Mutating a minibinder against a bacterial oxidoreductase

The target was an oxidoreductase from Alphaproteobacteria, probably involved in sulfite reduction.

Target sequence: MPLIKNGAIAEDAWQFPADDAPLPGQGPVAISLERWQREREVLQARRAPLGLLVKSDTQVEDFAADLAEFELIALDFPTFRDGRPYSAARLLRERHGYTGELRAVGDVSRDQFLFMHRCGFDAFQVSSGGALEGWLRAVSEISIWYQPTGDPRGALGTLRHRRAAAE

Starting binder sequence: MSEFEILIQQLDEQFEKAMEFSEKNAGNYTEEVADEFSSLLSKYLEIDRQLWDRFPEDYAAYLNF

In silico complex, binder last:
């Protein structure tokens, strides 16, 4: 599935092995909370980044003590009507100070992109096809406002620069 | 307050309302809760749509801080 990150399609190095599948020998893996709890020592011994795939009915408190272990937290939307992933994202960012990648997965709609970003999501796993085109259009609008060079003035600064050059 | 500033205030209030509702109900997320959250989110999205339709440059600037 395409990944939208930093205002663009991004390469996704993360693997999401099924709970009963062997872990890949190398590279970053995201696993369920249940697998983390069951296989903590083996997972901690890996020399690759760990991620957590979190179901919407999981309370943040159930994994908050382990946030430093994860470079990725992926929050699953079983439907776009489920508000719990939004709440979890906000709690992770504001109450628990999580600074890693916070990814929206599952039933992720482009109409809700800004709402998700406002909650603290910074990565979006989207479906291919028509949904991807809508997502790219929405992200393109944001990319105009987010400067790719990391300028803190962002897309607004870029827009003012272009206007001044044209005059 | 300008019309843009009024809409932004409404957007911010609606965001907080939706988030507070979802946080308070996270432990008992019934279909009735999902319906109400969906309604609150839809109201936010309508304000968002009006901001893009009517004040696209001002709204884009607002989002960049």
């Amino acid at each position: 599935m395409p990944l939208i990150k930093n205002g663009a399609i991004a390469e996704d190095a993360w693997q999401f092995p099924a709970d009963d599948a062997p872990l890949p020998g190398q590279g970053p893996v995201a696993i369920s909370l249940e697998r983390w709890q069951r296989e903590r020592e083996v997972l901690q011994a890996r020399r690759a980044p760990l991620g957590l795939l979190v179901k919407s009915d999981t309370q943040v408190e159930d994994f908050a003590a382990d946030l430093a272990e994860f470079e990725l937290i992926a929050l699953d939307f079983p439907t776009f009507r489920d508000g719990r992933p939004y709440s979890a994202a906000r709690l992770l960012r504001e109450r628990h100070g999580y600074t890693g990648e916070l990814r929206a997965v599952g039933d992720v709609s482009r109409d809700q992109f800004l709402f998700m970003h406002r909650c603290g999501f910074d990565a979006f796993q989207v479906s291919s096809g028509g949904a991807l085109e809508g997502w790219l259009r929405a992200v393109s609008e944001i990319s105009i406002w987010y400067q790719p060079t990391g300028d803190p003035r962002g897309a607004l600064g870029t827009l003012r620069h272009r206007r001044a050059a044209a005059e | 307050m300008s019309e843009f500033e009024i809409l932004i205030q409404q957007l911010d209030e609606q965001f907080e309302k939706a988030m507070e509702f979802s946080e308070k109900n996270a432990g008992n997320y019934t279909e009735e809760v999902a319906d109400e959250f969906s309604s609150l989110l839809s109201k936010y999205l309508e304000i968002d749509r009006q901001l893009w339709d009517r004040f696209p440059e001002d709204y884009a600037a607002y989002l960049n801080f």

All structures and binding effects described here were computed, not measured.

Round 1. Y44F removed the hydroxyl from a tyrosine in the binder's second helix that rested against target F115. Compared with the starting design, the mutation produced tighter predicted binding, and it became the baseline. The phenylalanine kept that contact and also reached target L114 and R118, while binder A18 met target F115 and binder W52 met target E141. A plain ring probably suited this largely hydrophobic patch because it had no hydroxyl to pull out of water.

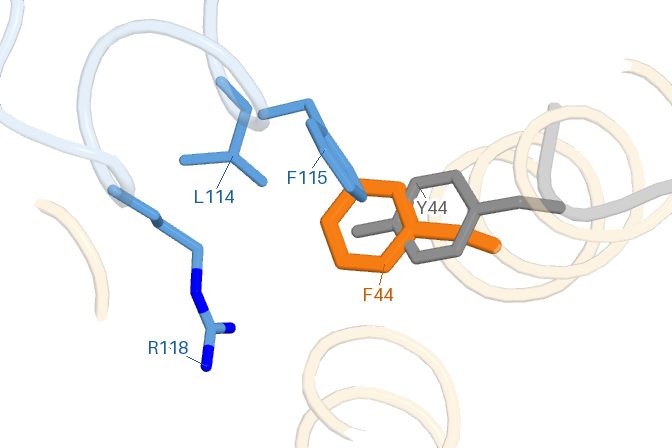
Y44F is shown with the old side chain in gray, the new one in orange, and target L114, F115 and R118 in blue. In every panel, a dashed line is a polar contact in that particular model; the text follows the consensus of the predictions, so the two can differ.

Round 2. S22D, A26G and Y29S altered the end of the binder's first helix and the following loop. S22 had hydrogen-bonded to target G83 and S87, A26 had touched target R84, and Y29 had lain against target D82 and R84 while hydrogen-bonding to the backbone of R81 and G83. Honestly, the modelled mutant looked like a step backward, and it was dropped. D22 still bonded to target S87, but G26 and S29 only grazed target R84. Stripping the loop's side chains was a plausible cause, though the mutations were not tested separately.

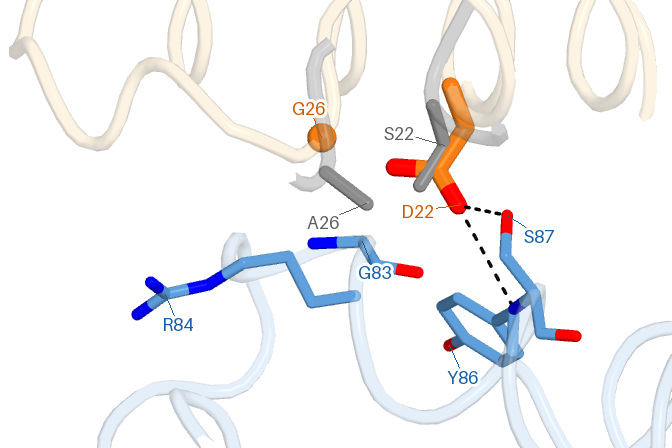
S22D and A26G are shown with target G83, R84, Y86 and S87.

Round 3. Y62S shortened a residue in the binder's third helix that had no lasting contact with the target. Basically, it pushed predicted binding neither up nor down, and the baseline stood. The serine only brushed target L159, and binder F44 lost touch with target L114. The tyrosine had apparently contributed little to the interface.

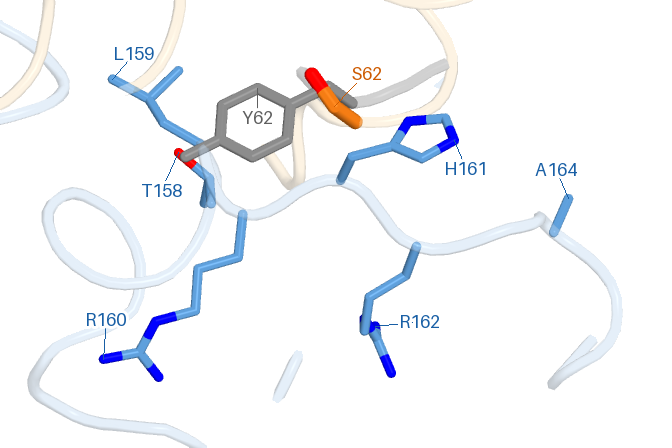
Y62S is shown with the target stretch from T158 to R162, plus A164.

Round 4. F15K put a positive charge in the binder's first helix, where the phenylalanine had nestled against target F115, R118 and C119. The computed binding call was a large loss, so F15 stayed. The variant could not be placed reliably on the target, leaving no new contacts to interpret. Lysine would presumably fit poorly on a hydrophobic surface beside an arginine.

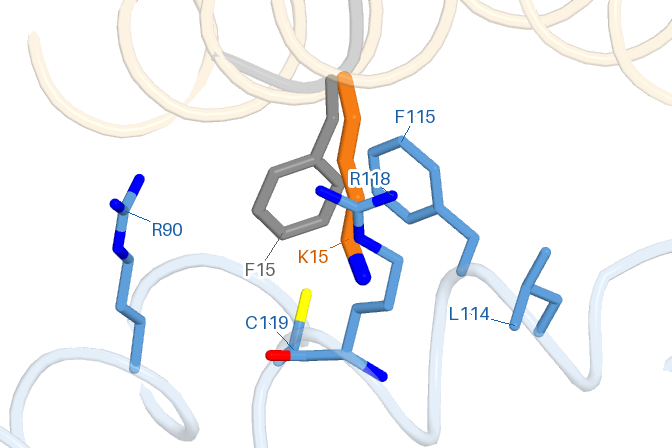
The F15K variant is laid onto the earlier design's pose, with target R90, L114, F115, R118 and C119.

Round 5. Y29N replaced the binder's loop tyrosine, which had engaged target R81 through R84, and F65W enlarged the last residue, which had no regular partner. Relative to the baseline, the pair seemed to leave predicted complex formation about as it was, and neither was kept. N29 stayed against target D82 and R84 without the backbone hydrogen bonds, and W65 remained free. Binder A26 left target R84, while binder W52 moved from target E141 to W145. The contacts did not explain why losing those bonds cost so little.

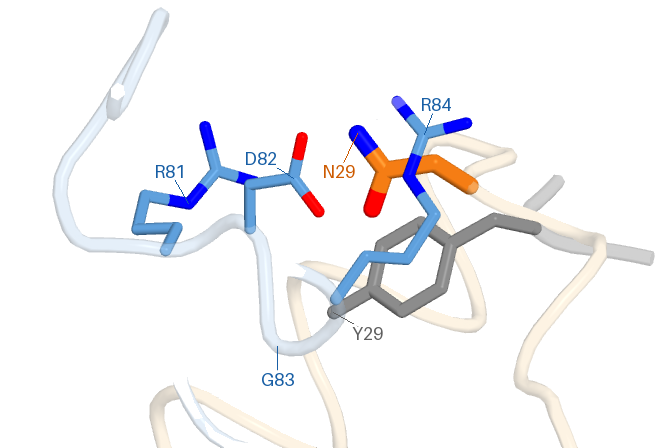
Y29N is shown with target R81, D82, G83 and R84.

Round 6. F65Y added a hydroxyl to the same unengaged terminal residue of the binder. Compared with the baseline, it produced roughly equivalent predicted binding and was not carried forward. The tyrosine did settle against target R153, but a contact made by a presumably mobile chain end may have been worth little.

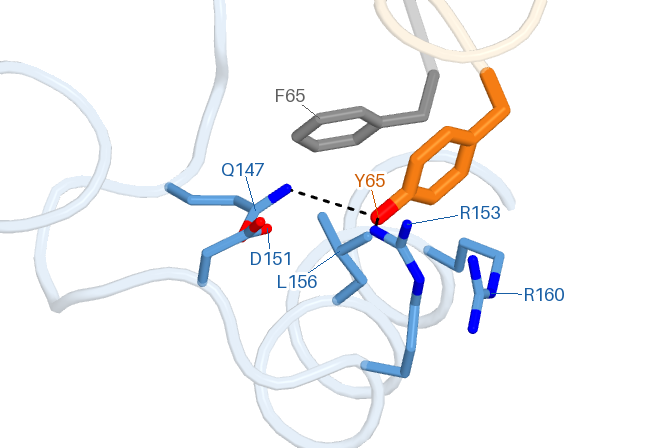
F65Y is shown with the old binder laid onto the new pose, alongside target Q147, D151, R153, L156 and R160.

Round 7. A26V, L41F and N64D came together. In the binder's loop, A26 had touched target R84; in its second helix, L41 had met target Q112 and F115; and in its third, N64 had hydrogen-bonded to the backbone of target S143 and W145. The modelled mutant looked like an improvement and became the baseline. V26 stayed on target R84, F41 added target Y86, and D64 traded the backbone bonds for a salt bridge to target R160. Binder E23 also paired with target R90, although binder F37 left target D82. Fuller hydrophobic packing and better charge pairing could both have helped, so no single mutation could take the credit.

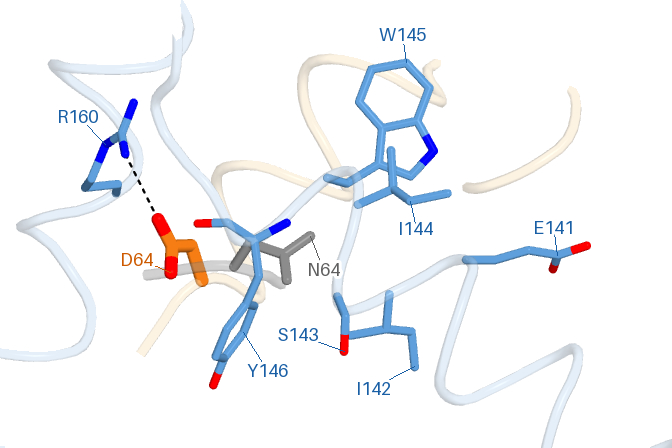
N64D is shown with target E141 through Y146, plus R160.

Round 8. D12R and M19F changed the binder's first helix, and A34K its second. D12 had formed a salt bridge with target R118, M19 had sat among target Y86, R90, F115 and C119, and A34 had touched target R81. Basically, the combination pushed predicted binding steeply downward, and it was discarded. R12 found no stable partner, F19 exchanged target F115 for S87, and K34 lay against target R81. Binder S22, E23 and Y29 also lost polar contacts. Placing positive charges near target arginines probably hurt, and the rigid ring may have fitted less well than methionine.

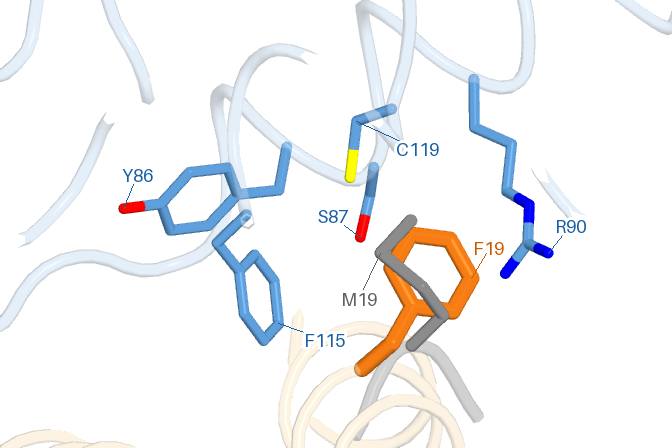
M19F is shown with target Y86, S87, R90, F115 and C119.

Round 9. F15E placed a negative charge where the binder's phenylalanine had met target F115, R118 and C119. The predicted binding call was a large loss, and the baseline held. The binder shifted, with E15 still touching target F115 and forming salt bridges to target R118, R160 and R163. Since lysine had also fared badly, the likely need here was a large hydrophobic side chain, for which even complementary charge was no substitute.

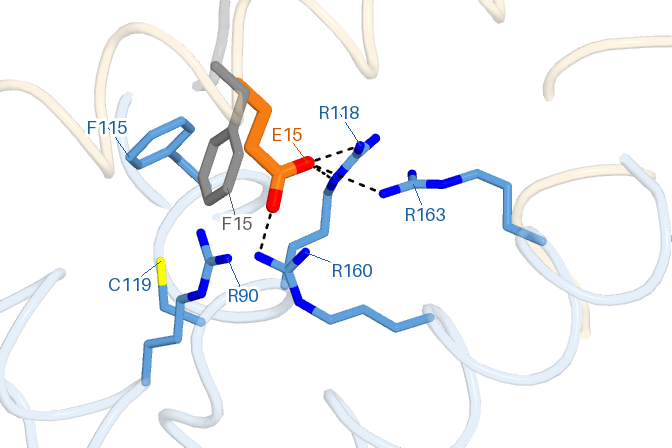
F15E is shown with target R90, F115, R118, C119, R160 and R163.

Round 10. S22L replaced the binder's first-helix serine that hydrogen-bonded to target G83 and S87, and G27K gave a side chain to a loop position with no persistent contact. Relative to the baseline, the pair was predicted to favor complex formation, and both were carried forward. L22 lay against target G83 and Y86, and K27 reached target Q59, while the bridge from binder E23 to target R90 disappeared. Packing leucine against an aromatic ring may have outweighed the lost polar bonds, but its effect could not be separated from the lysine's.

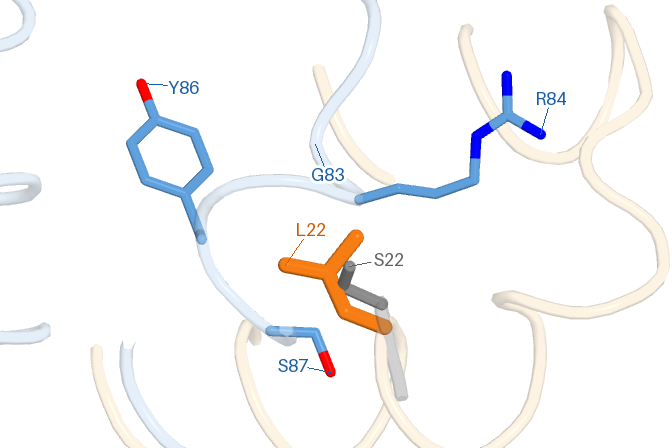
S22L is shown with target G83, R84, Y86 and S87.

Round 11. Y29I exchanged the binder's loop tyrosine, which spanned target R81 through R84, and L45M changed a second-helix leucine resting on target D111. Compared with the baseline, they produced looser predicted binding and were set aside. I29 retained only target R84, M45 scarcely reached target D111, and binder K27 came away from target Q59. Both replacements seemed to cover the surface less well, and either could have been responsible.

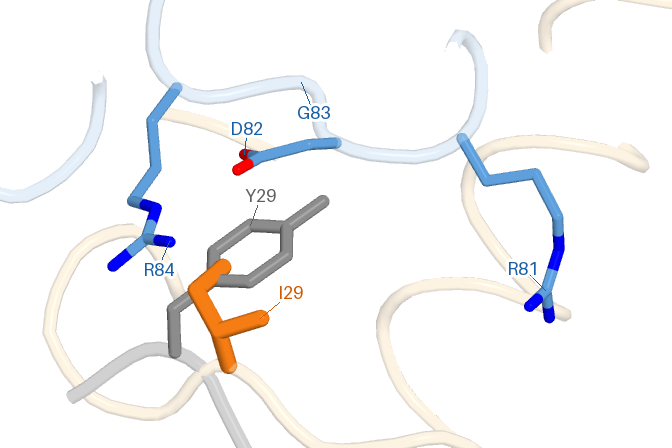
Y29I is shown with target R81, D82, G83 and R84.

Round 12. F41V shrank the binder's second-helix residue that lay against target Q112 and F115. Honestly, this mutant looked like a setback in the prediction, so F41 remained. Valine touched target F115 but no longer Q112, and binder K27 again lost target Q59. New contacts from binder L22 and Y29 did not make up the difference. Valine was probably too short for the space, and its branching is also less favorable in a helix.

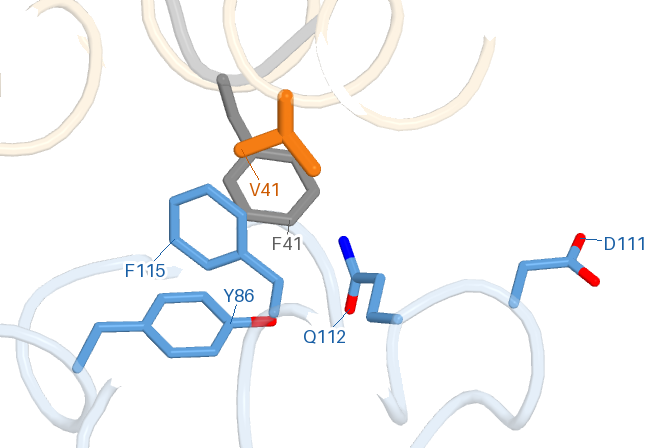
F41V is shown with target Y86, D111, Q112 and F115.

Round 13. V26W enlarged the binder's loop residue that leaned on target R84. It moved computed binding essentially nowhere, and valine was retained. The tryptophan spread over target D57, T58 and Q59 as well as R84, but binder K27 lost target Q59 and binder F37 lost target F115. The larger ring may simply have traded old contacts for new ones.

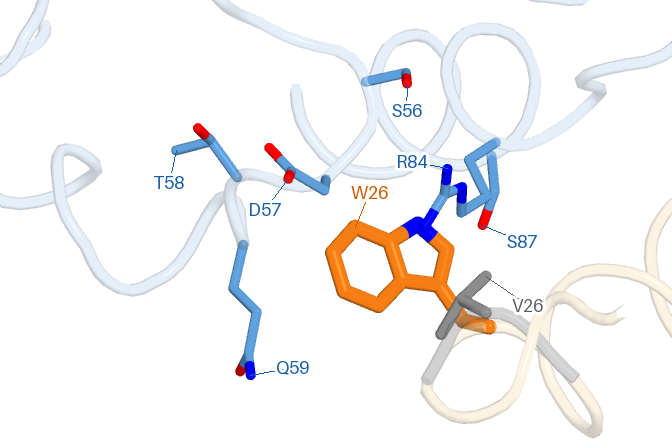
V26W is shown with target S56 through Q59, R84 and S87.

Round 14. A60G removed a methyl group from the binder's third helix, at a position that did not engage the target. The predicted binding call was no real change, and the baseline stood. Glycine made no lasting contact either, though binder D64 picked up target I144. The position was probably too remote to matter much.

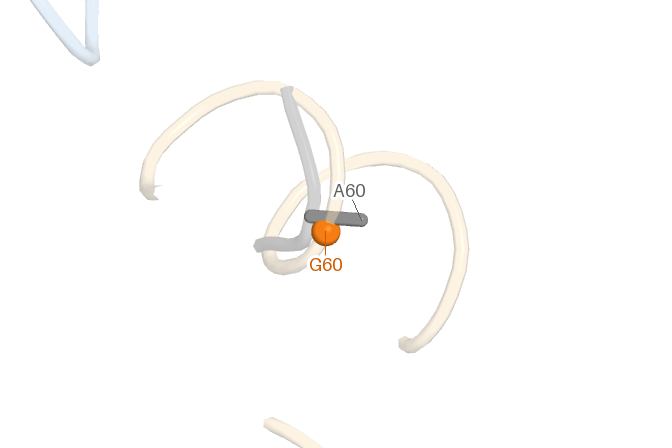
A60G is shown with the old binder laid onto the new pose and no target residue close enough to draw.

Round 15. A60E put a charge on that same unengaged binder position. Relative to the baseline, it seemed to leave modelled complex formation largely unaffected, and it was not adopted. The glutamate found no partner on the target, which, together with the glycine result, suggested a tolerant site outside the interface.

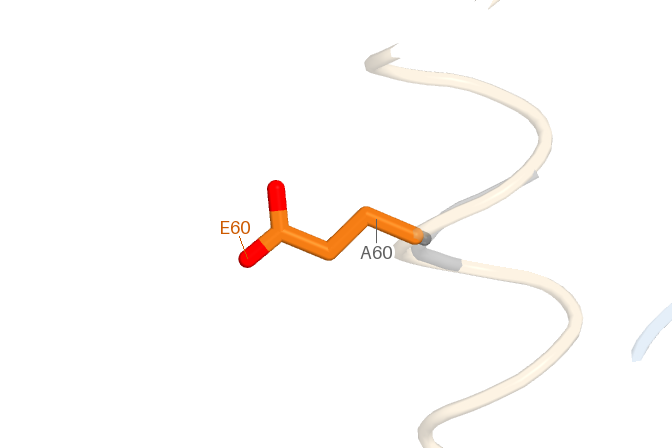
A60E is shown with the old binder laid onto the new pose, again without nearby target residues.

Round 16. E23Q changed the binder's first helix, and D35E and F44I its second. E23 had only skimmed target S87 and R90, D35 had formed a salt bridge with target R81, and F44 had covered target L114, F115 and R118. Against the baseline, the set produced weaker predicted binding and was dropped. Q23 remained marginal, E35 lost the salt bridge despite keeping its charge, and I44 held only target F115. The losses at positions 35 and 44 were the likeliest causes, though neither was isolated.

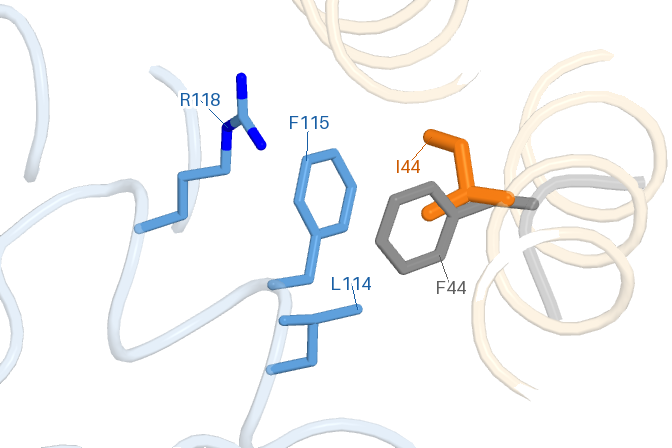
F44I is shown with target L114, F115 and R118.

Round 17. Y29I was paired with A34E. The binder's loop tyrosine had engaged target R81 through R84, and its second-helix alanine had touched target R81. Frankly, the modelled mutant looked like a long step backward, and the baseline was unchanged. The binder shifted, and I29 again kept only target R84. E34 formed a salt bridge with target R81, but binder E31 lost its own. The added acid may have competed for an arginine that was already paired, just as the loop lost its backbone hydrogen bonds.

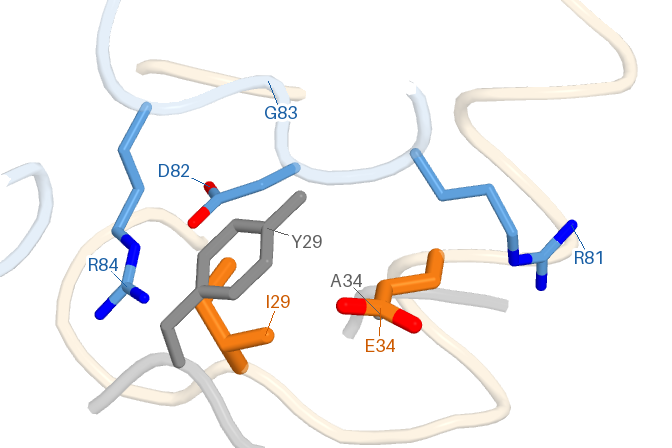
Y29I and A34E are shown with target R81, D82, G83 and R84.

The best design was the baseline established in round 10, carrying S22L, A26V, G27K, L41F, Y44F and N64D. It was predicted to bind far better than the starting design, and its interface was modelled with confidence.

Final binder sequence: MSEFEILIQQLDEQFEKAMEFLEKNVKNYTEEVADEFSSLFSKFLEIDRQLWDRFPEDYAAYLDF

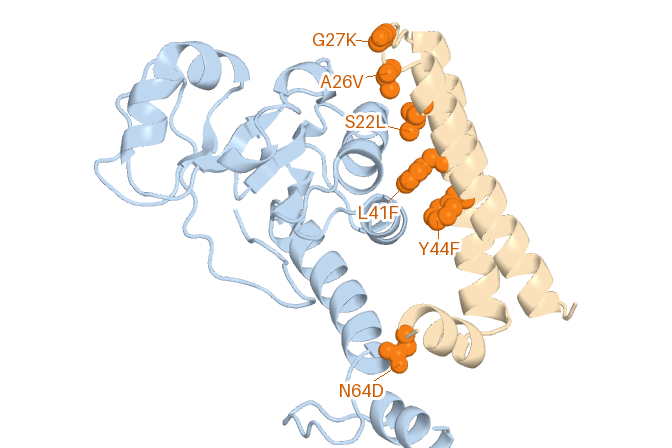
The final complex is shown with the target in pale blue, the binder in pale orange, and side chains that differ from the start as orange spheres.

Overall, the predictions favored hydrophobic coverage of the target surface around F115 and Y86, supplied by binder F15, A18, M19, L22, F37, F41 and F44. Single mutations gave the clearest evidence: phenylalanine outperformed lysine and glutamate at position 15, valine at 41 and tyrosine at 44. Binder L22, V26, K27 and D64 were supported only as parts of combinations, and D64 was not a regular contact in the final interface.

Around that core, the favored design met target arginines with acids: binder D12 with target R118, E16 with target R90, and E31 and D35 with target R81. In the binder's loop, V26 and Y29 covered target R84, although variants carrying W26 or N29 did about as well. Changes at binder positions 60, 62 and 65 made little difference. The predictions argued against charge at binder position 15 and a small side chain at 41. Less directly, they disfavored serine or isoleucine at 29, a positive charge at 12, and either charge in place of the small alanine at 34.